User: How does a nanobody grip a surface where arginines and aspartates crowd around a few small hydrophobic patches? That is the problem on these loops of a Klebsiella pectinesterase.

Target: MTNSGVQNRLQVNRQTRTLVSNSYIEGDVDIVSGRGAVVFDNTDFRVVNSRTQKEGYVFAPATLKSVTYGFLAINSRFTASGDNVAQLGRSLDVDGNTNGQVVIRDSVINEGFNIAKPWADAVGSNRPFSGNTGTAGCQRQPAA

Starting nanobody: EVQLVESGGGLVQAGGSLRLSCVASGIDISNDLVAWYRQPPGNERDWVATIYEDTIGYADSVKGRFTVSRDNAKNTLYLQMNSLEPEDTATYYCWDSYAEIWGQGTLVTVSS

The two are predicted to dock like this:
């Protein structure tokens, strides 16, 4: 993982199932994207505000409808500076063949992520988020 | 500096063709979701087409007439517009999802 001030981008391959554990990932927009499936275990996700007046996004799934699963984070931590400065994800919708799914389980999510609308509308067309999203067993904490 | 610069617009008669270019600098758009939008005079910006990896989507109003392509070596997105109609008159913009930036636009005027 690179130092602060350098954005990380992880693009998940459609033909593989990826496991990432015990990691630290930081960035500002669409930090994790791609057409495949990934599981994060015990991972820290940090949204940094490197673009003034822009919301941050952790996940940007473009997972193909033919892929059974999507993005899963478990036993993980999600942080950002300030209140309501980021959203957990937004789907990338190209041609209607996307079913972006993001599930966060048993994790800690600070108040830097929008509580009332943690998932943004899809981008790439004029469509709402087209996949499944959810948080389960998660705790909310004050922004650091 | 990160920029998207559209070009290739102009005046064309109905039934004609134009090819628009969107050149990116300061960022590699090869693996980004990149899209064309258009704004007709006095109207809101409408989605035209999107490319992400090897997949392209089109708005129903342009299917079969417009073709998107990308040249990653030139960091450039193209929009080939055929069988142009007066309702295609608009300022055309490219947009990159990762950089979350718009180009300045290029005007296409289709006369009857």
């Amino acid at each position: 993982m690179t130092n602060s001030g350098v954005q990380n981008r992880l693009q998940v391959n459609r033909q593989t199932r990826t496991l990432v554990s015990n990691s630290y990932i930081e960035g500002d927009v669409d930090i994790v994207s791609g057409r495949g499936a990934v599981v994060f275990d015990n991972t820290d996700f940090r949204v940094v505000n490197s673009r003034t007046q822009k919301e941050g996004y952790v996940f940007a799934p473009a997972t193909l409808k033919s892929v059974t699963y999507g993005f899963l984070a478990i036993n993980s931590r999600f942080t950002a500076s300030g209140d309501n400065v980021a959203q957990l994800g937004r789907s990338l919708d190209v041609d209607g063949n996307t079913n972006g799914q993001v599930v966060i389980r048993d994790s800690v999510i600070n108040e830097g992520f929008n509580i009332a609308k943690p998932w943004a509308d899809a981008v790439g067309s004029n469509r709402p988020f087209s996949g499944n999203t959810g948080t389960a067993g998660c705790q909310r904490q004050p922004a650091a | 500096e990160v920029q998207l610069v559209e070009s290739g617009g102009g005046l064309v008669q109905a039934g004609g063709s134009l090819r628009l270019s969107c050149v990116a600098s300061g960022i590699d758009i090869s693996n980004d979701l990149v899209a064309w939008y258009r704004q007709p005079p006095g109207n809101e910006r409408d989605w035209v087409a999107t490319i992400y990896e090897d997949t392209i989507g089109y708005a129903d109003s342009v299917k079969g007439r417009f073709t998107v392509s990308r040249d990653n070596a030139k960091n450039t997105l193209y929009l080939q517009m055929n069988s142009l109609e007066p309702e295609d008159t608009a300022t055309y913009y490219c947009w990159d999802s990762y950089a979350e930036i718009w180009g300045q636009g290029t005007l296409v005027t289709v006369s009857s």

Expert: It has to bury nonpolar surface while finding partners for the polar groups it covers. Every structure here, and every gain, loss or neutral effect, is a computational estimate rather than a measurement. Numbering is sequential along each chain, not an antibody scheme. Mutations are always in the nanobody, and each variant is compared with the working design, the best so far.

User: What does D54E do in CDR2?

Expert: It is predicted to leave binding about the same. Either acid forms a salt bridge with target R14, so this pairing seems to tolerate the extra methylene. D54 stays.

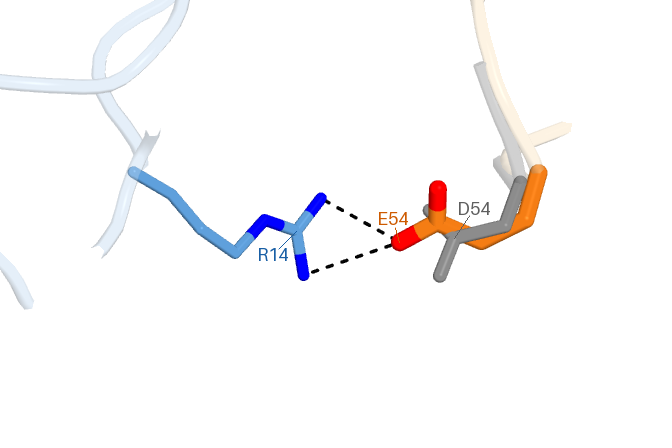
D54E near target R14, with the old side chain gray, the new one orange and target residues blue. The close-ups each come from a single predicted structure, whose polar contacts are dashed; the discussion ignores those that don't recur across predictions.

User: And L33E in CDR1, with D54Y and G57K?

Expert: That variant is computed to be highly unfavorable, with no reliable pose. L33 had packed against target L92 and G124, D54 had paired with R14, and G57 had only grazed the target. Losing both nonpolar packing and a salt bridge could explain it, but the effects cannot be separated.

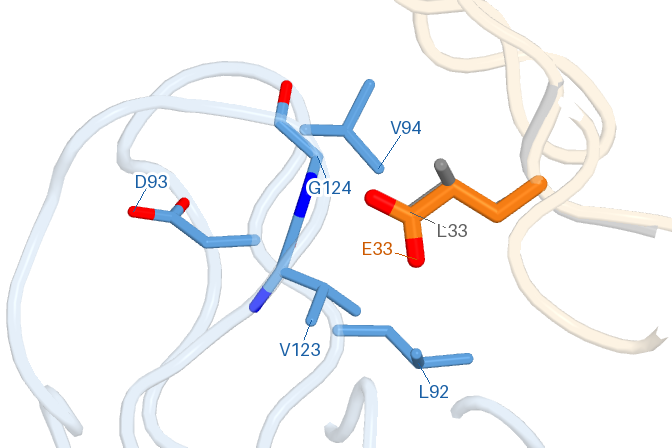
L33E overlaid on the earlier pose, near target L92, V94 and G124.

User: What about L33K alone?

Expert: It is predicted to weaken binding. The lysine hydrogen-bonds to the backbone of target D93 and packs on V94, giving up leucine's contacts. The nanobody's W47 and T50 lose their bonds to the backbone of target G124, although its Y37 gains one. This patch probably suits a nonpolar side chain better.

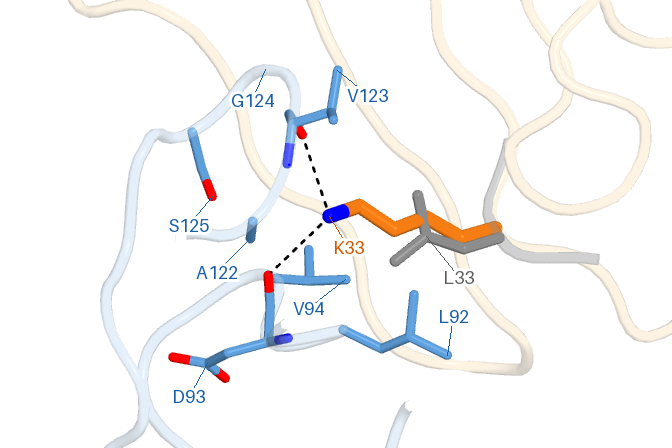
L33K among target L92, D93, V94 and G124.

User: How do N31D and, in CDR3, Y98R fare?

Expert: Together they are predicted to strengthen binding, and both enter the working design. D31 packs on target Q11, where asparagine made a backbone hydrogen bond. R98 gives up tyrosine's bonds to target Q7 and R51 but bonds to the backbone of V29 and D30, which may offset lying near the positive R9 and R51. The nanobody's Y52 also gains a bond to target S33. Neither mutation can take sole credit.

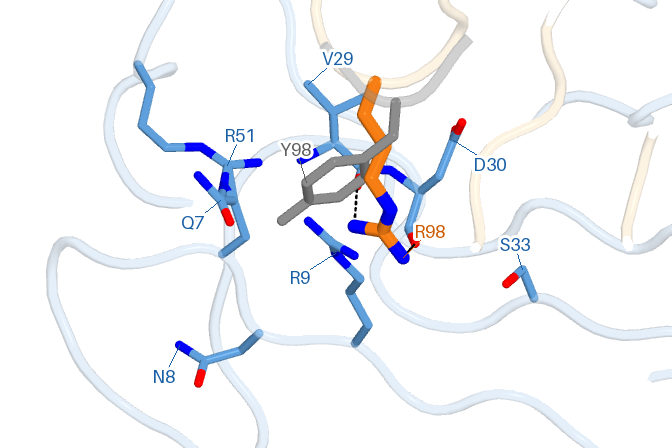
Y98R beside target R9, V29, D30 and R51.

User: What happens with D32N, G57S and A99F?

Expert: The trio is computed to be favorable and is carried forward. D32 had by now drifted from target R9, whereas N32 hydrogen-bonds to it. A99 hardly reached target T52, while F99 packs against V29, R51 and T52, plausibly filling spare room. S57 makes no lasting contact. The individual contributions are unresolved.

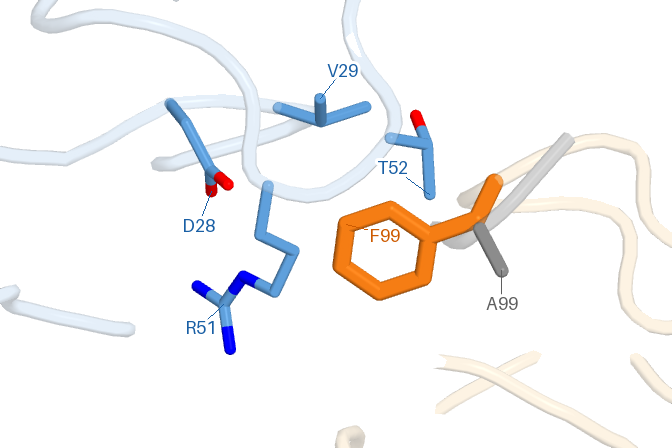
A99F with target V29, R51 and T52.

User: And N32Q, F99S and E100W?

Expert: They are predicted to weaken binding sharply. Q32 loses the bond to target R9, and S99 exchanges the ring's packing for a backbone bond to target T52. W100 lies against target K54, Y57 and R90, but cannot reproduce glutamate's salt bridge with R90. Any of these losses could matter.

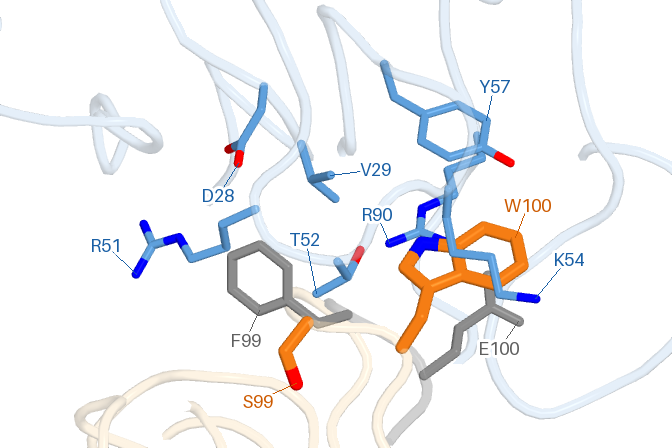
E100W and F99S near target V29, T52, K54, Y57 and R90.

User: What does E53Q do?

Expert: This mutation is predicted to strengthen binding, so the working design takes it. Glutamine keeps glutamate's hydrogen bond to target Q11 and drops its packing on R35. The contacts do not explain the gain, though evidently a charge is not required here.

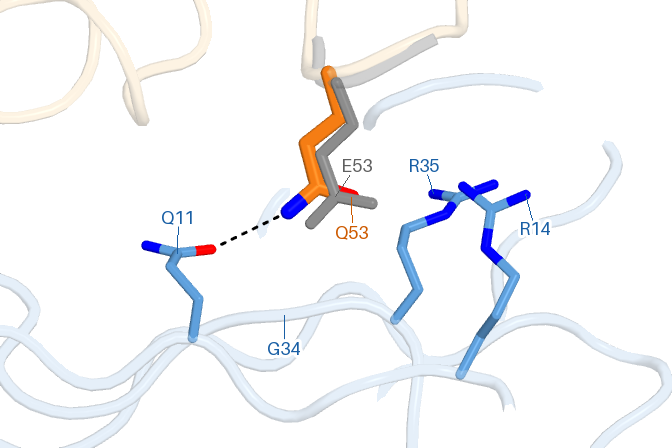
E53Q near target Q11, R14 and R35.

User: How about L33I with R98G?

Expert: The pair is computed to be strongly unfavorable, and no dependable pose emerges. Glycine removes the side chain that lay along target R9, V29 and D30, while isoleucine reshapes the one touching V94 and G124. Either could be responsible.

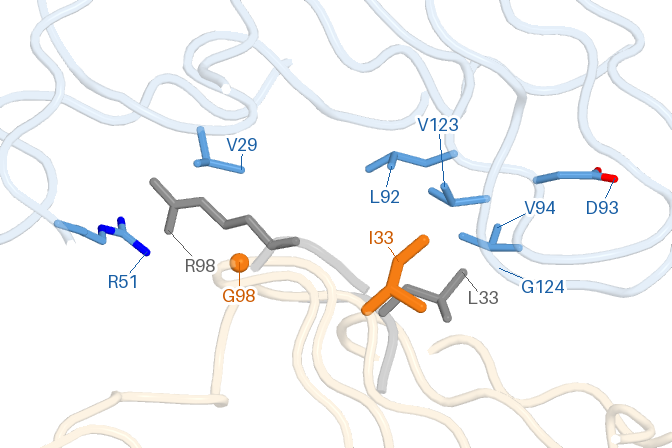
R98G and L33I with target V29, R51, V94 and G124.

User: And N32Y?

Expert: On its own, it is predicted to weaken binding greatly. Asparagine's bond to target R9 disappears, and tyrosine finds no steady replacement. The nanobody's I27 also leaves target R51, and its Y52 loses the bond to target S33, suggesting that this small amide helps seat the wider interface.

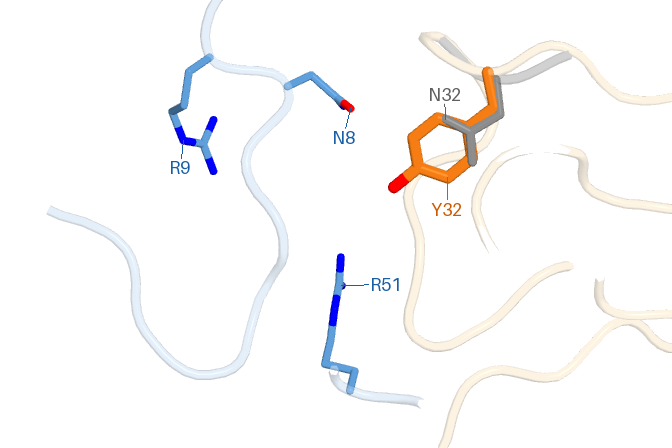
N32Y beside target N8, R9 and R51.

User: What about L33R and R98T?

Expert: This variant is computed to be very unfavorable, without a trustworthy pose. It puts a charge where leucine met target V94 and G124, and threonine probably cannot match arginine's reach to the backbone of target V29. The blame cannot be divided.

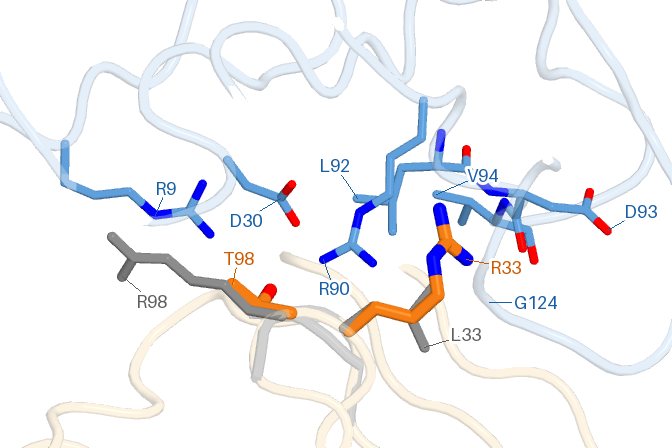
R98T and L33R superimposed on the earlier pose, with target R9, D30, V94 and G124.

User: What does S97D do, given the nearby arginine?

Expert: It is predicted to weaken binding severely, leaving the pose uncertain. S97 bonds to target R90 through its own backbone, so an acidic side chain need not reach that arginine. The carboxylate may instead face the nonpolar target L92 and V123, where burying it would be costly.

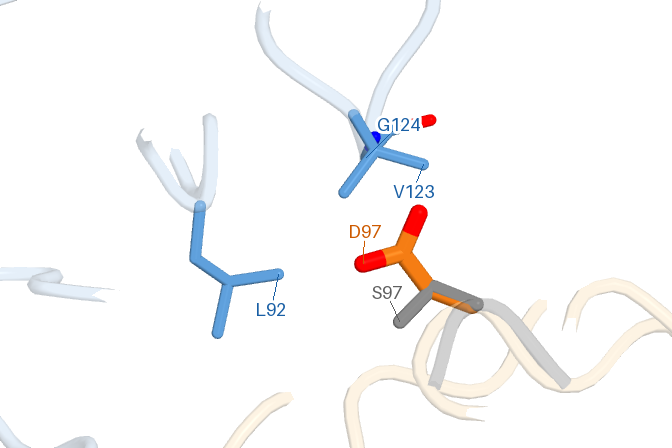
S97D placed on the earlier pose, near target L92, V123 and G124.

User: And L33F with E100R?

Expert: The combination is computed to be highly unfavorable. F33 spreads over target A62, L92, V94 and D95, but the nanobody's Y52 loses its packing on L92 and V94, as though displaced. R100 replaces the salt bridge to target R90 with a like-charge encounter. Crowding and repulsion are both plausible causes.

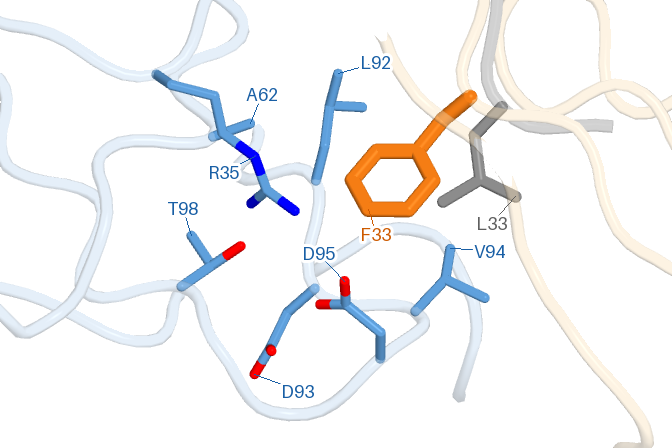
L33F among target A62, L92, V94 and D95.

User: How do N32S, T50V and Y52R fare?

Expert: Together they are predicted to weaken binding substantially. Y52 had bonded to target Q11, S33 and G34 and packed on R35, A62, L92 and V94. Arginine keeps only the contact with R35, a like charge. S32 loses target R9, and V50's new packing on target V94 apparently cannot compensate.

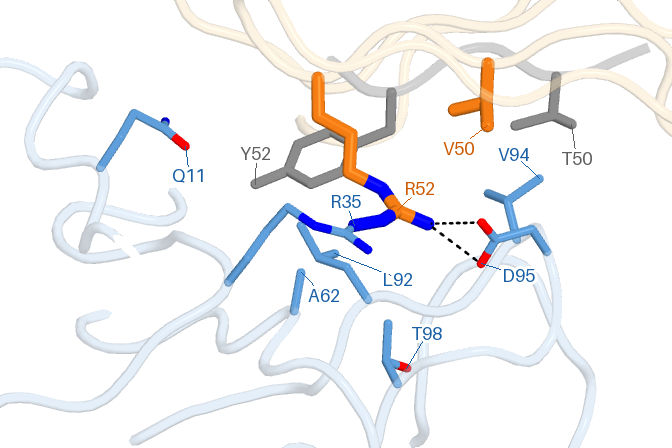
Y52R and T50V near target R35, A62, L92 and V94.

User: What about D31E and F99I?

Expert: They are computed to be very unfavorable. E31 keeps aspartate's backbone bond to target R9 but no longer packs on Q11. I99 retains only target T52, losing V29, R51 and a backbone bond to K54. The reduced coverage may matter, although two things changed.

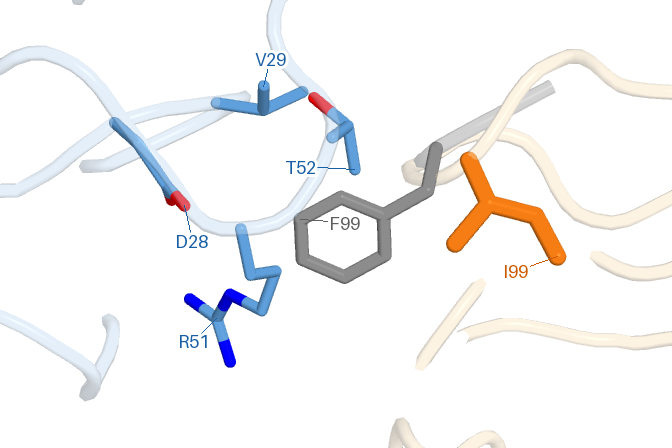
F99I beside target V29, R51 and T52.

User: And F99W alone?

Expert: It is predicted to weaken binding. Tryptophan still packs on target V29 and R51, but loses T52 and the backbone bond to K54. The nanobody's V2 and I27 also lose their contacts. Shape seems to count for more than bulk here.

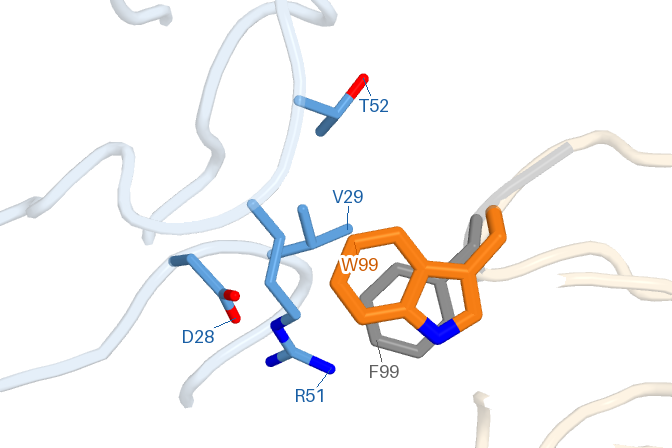
F99W with target V29, R51 and T52.

User: What does T50A do?

Expert: The computed effect is essentially neutral. Both residues only brush target S125, so trimming the side chain probably costs little, even though the nanobody's L33 loses touch with target V94. T50 is retained.

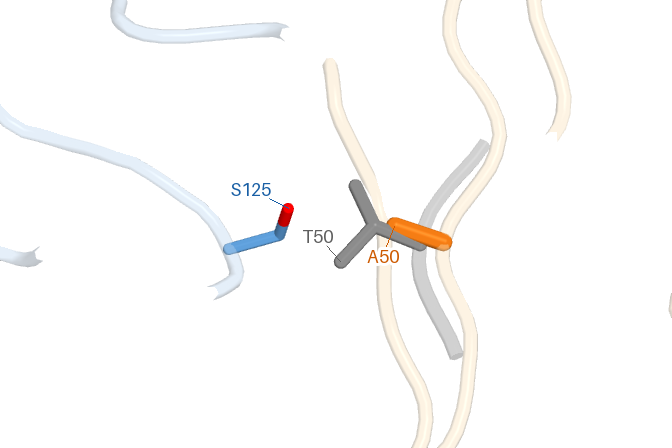
T50A next to target S125.

User: And S97T with F99L?

Expert: That variant is predicted to weaken binding markedly. T97 preserves the backbone bond to target R90, while L99, like isoleucine, keeps only target T52. This fits a preference for phenylalanine, though threonine's added methyl may also contribute.

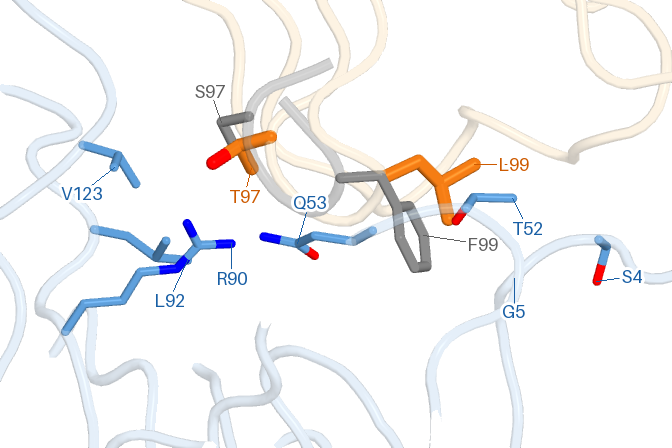
F99L and S97T near target T52, R90, L92 and V123.

User: Which design comes out best, and what does this target want?

Expert: The best carries N31D, D32N, E53Q, G57S, Y98R and A99F. It is predicted to bind far more strongly than the start, with a confidently modelled interface.

Final nanobody: EVQLVESGGGLVQAGGSLRLSCVASGIDISDNLVAWYRQPPGNERDWVATIYQDTISYADSVKGRFTVSRDNAKNTLYLQMNSLEPEDTATYYCWDSRFEIWGQGTLVTVSS

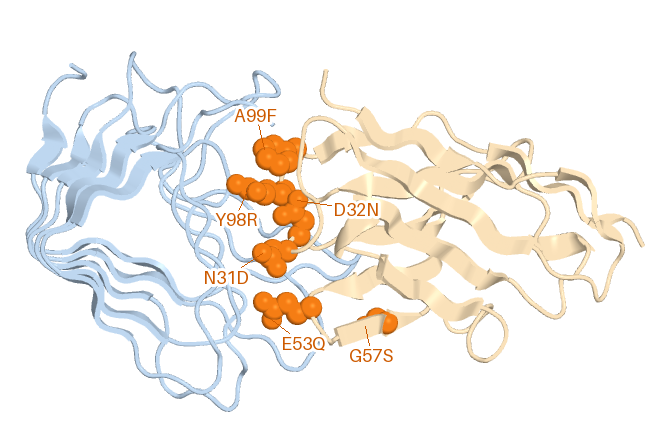
The final complex, with the target pale blue, the nanobody pale orange and changed side chains as orange spheres.

The predictions favor closely fitted packing in two regions. Around target L92, V94, V123 and G124, the nanobody uses L33, W95 and Y52, whose hydroxyl-bearing ring suits a partly polar surface. Against target V29, R51 and T52, it uses F99, ahead of both larger and aliphatic alternatives.

For polar contacts, they favor the small amide N32 at target R9, neutral Q53 at Q11, an acid at position 54 for R14, and E100 for R90. R98, adopted together with D31, supplies a long side chain that reaches the target's backbone. Position 50 tolerates alanine.

The predictions argue against lysine at 33, tyrosine at 32, aspartate at 97 and tryptophan at 99, and, less directly, against arginine at 52 or 100. Despite the target's many arginines, negative charge appears useful only where it can reach a partner.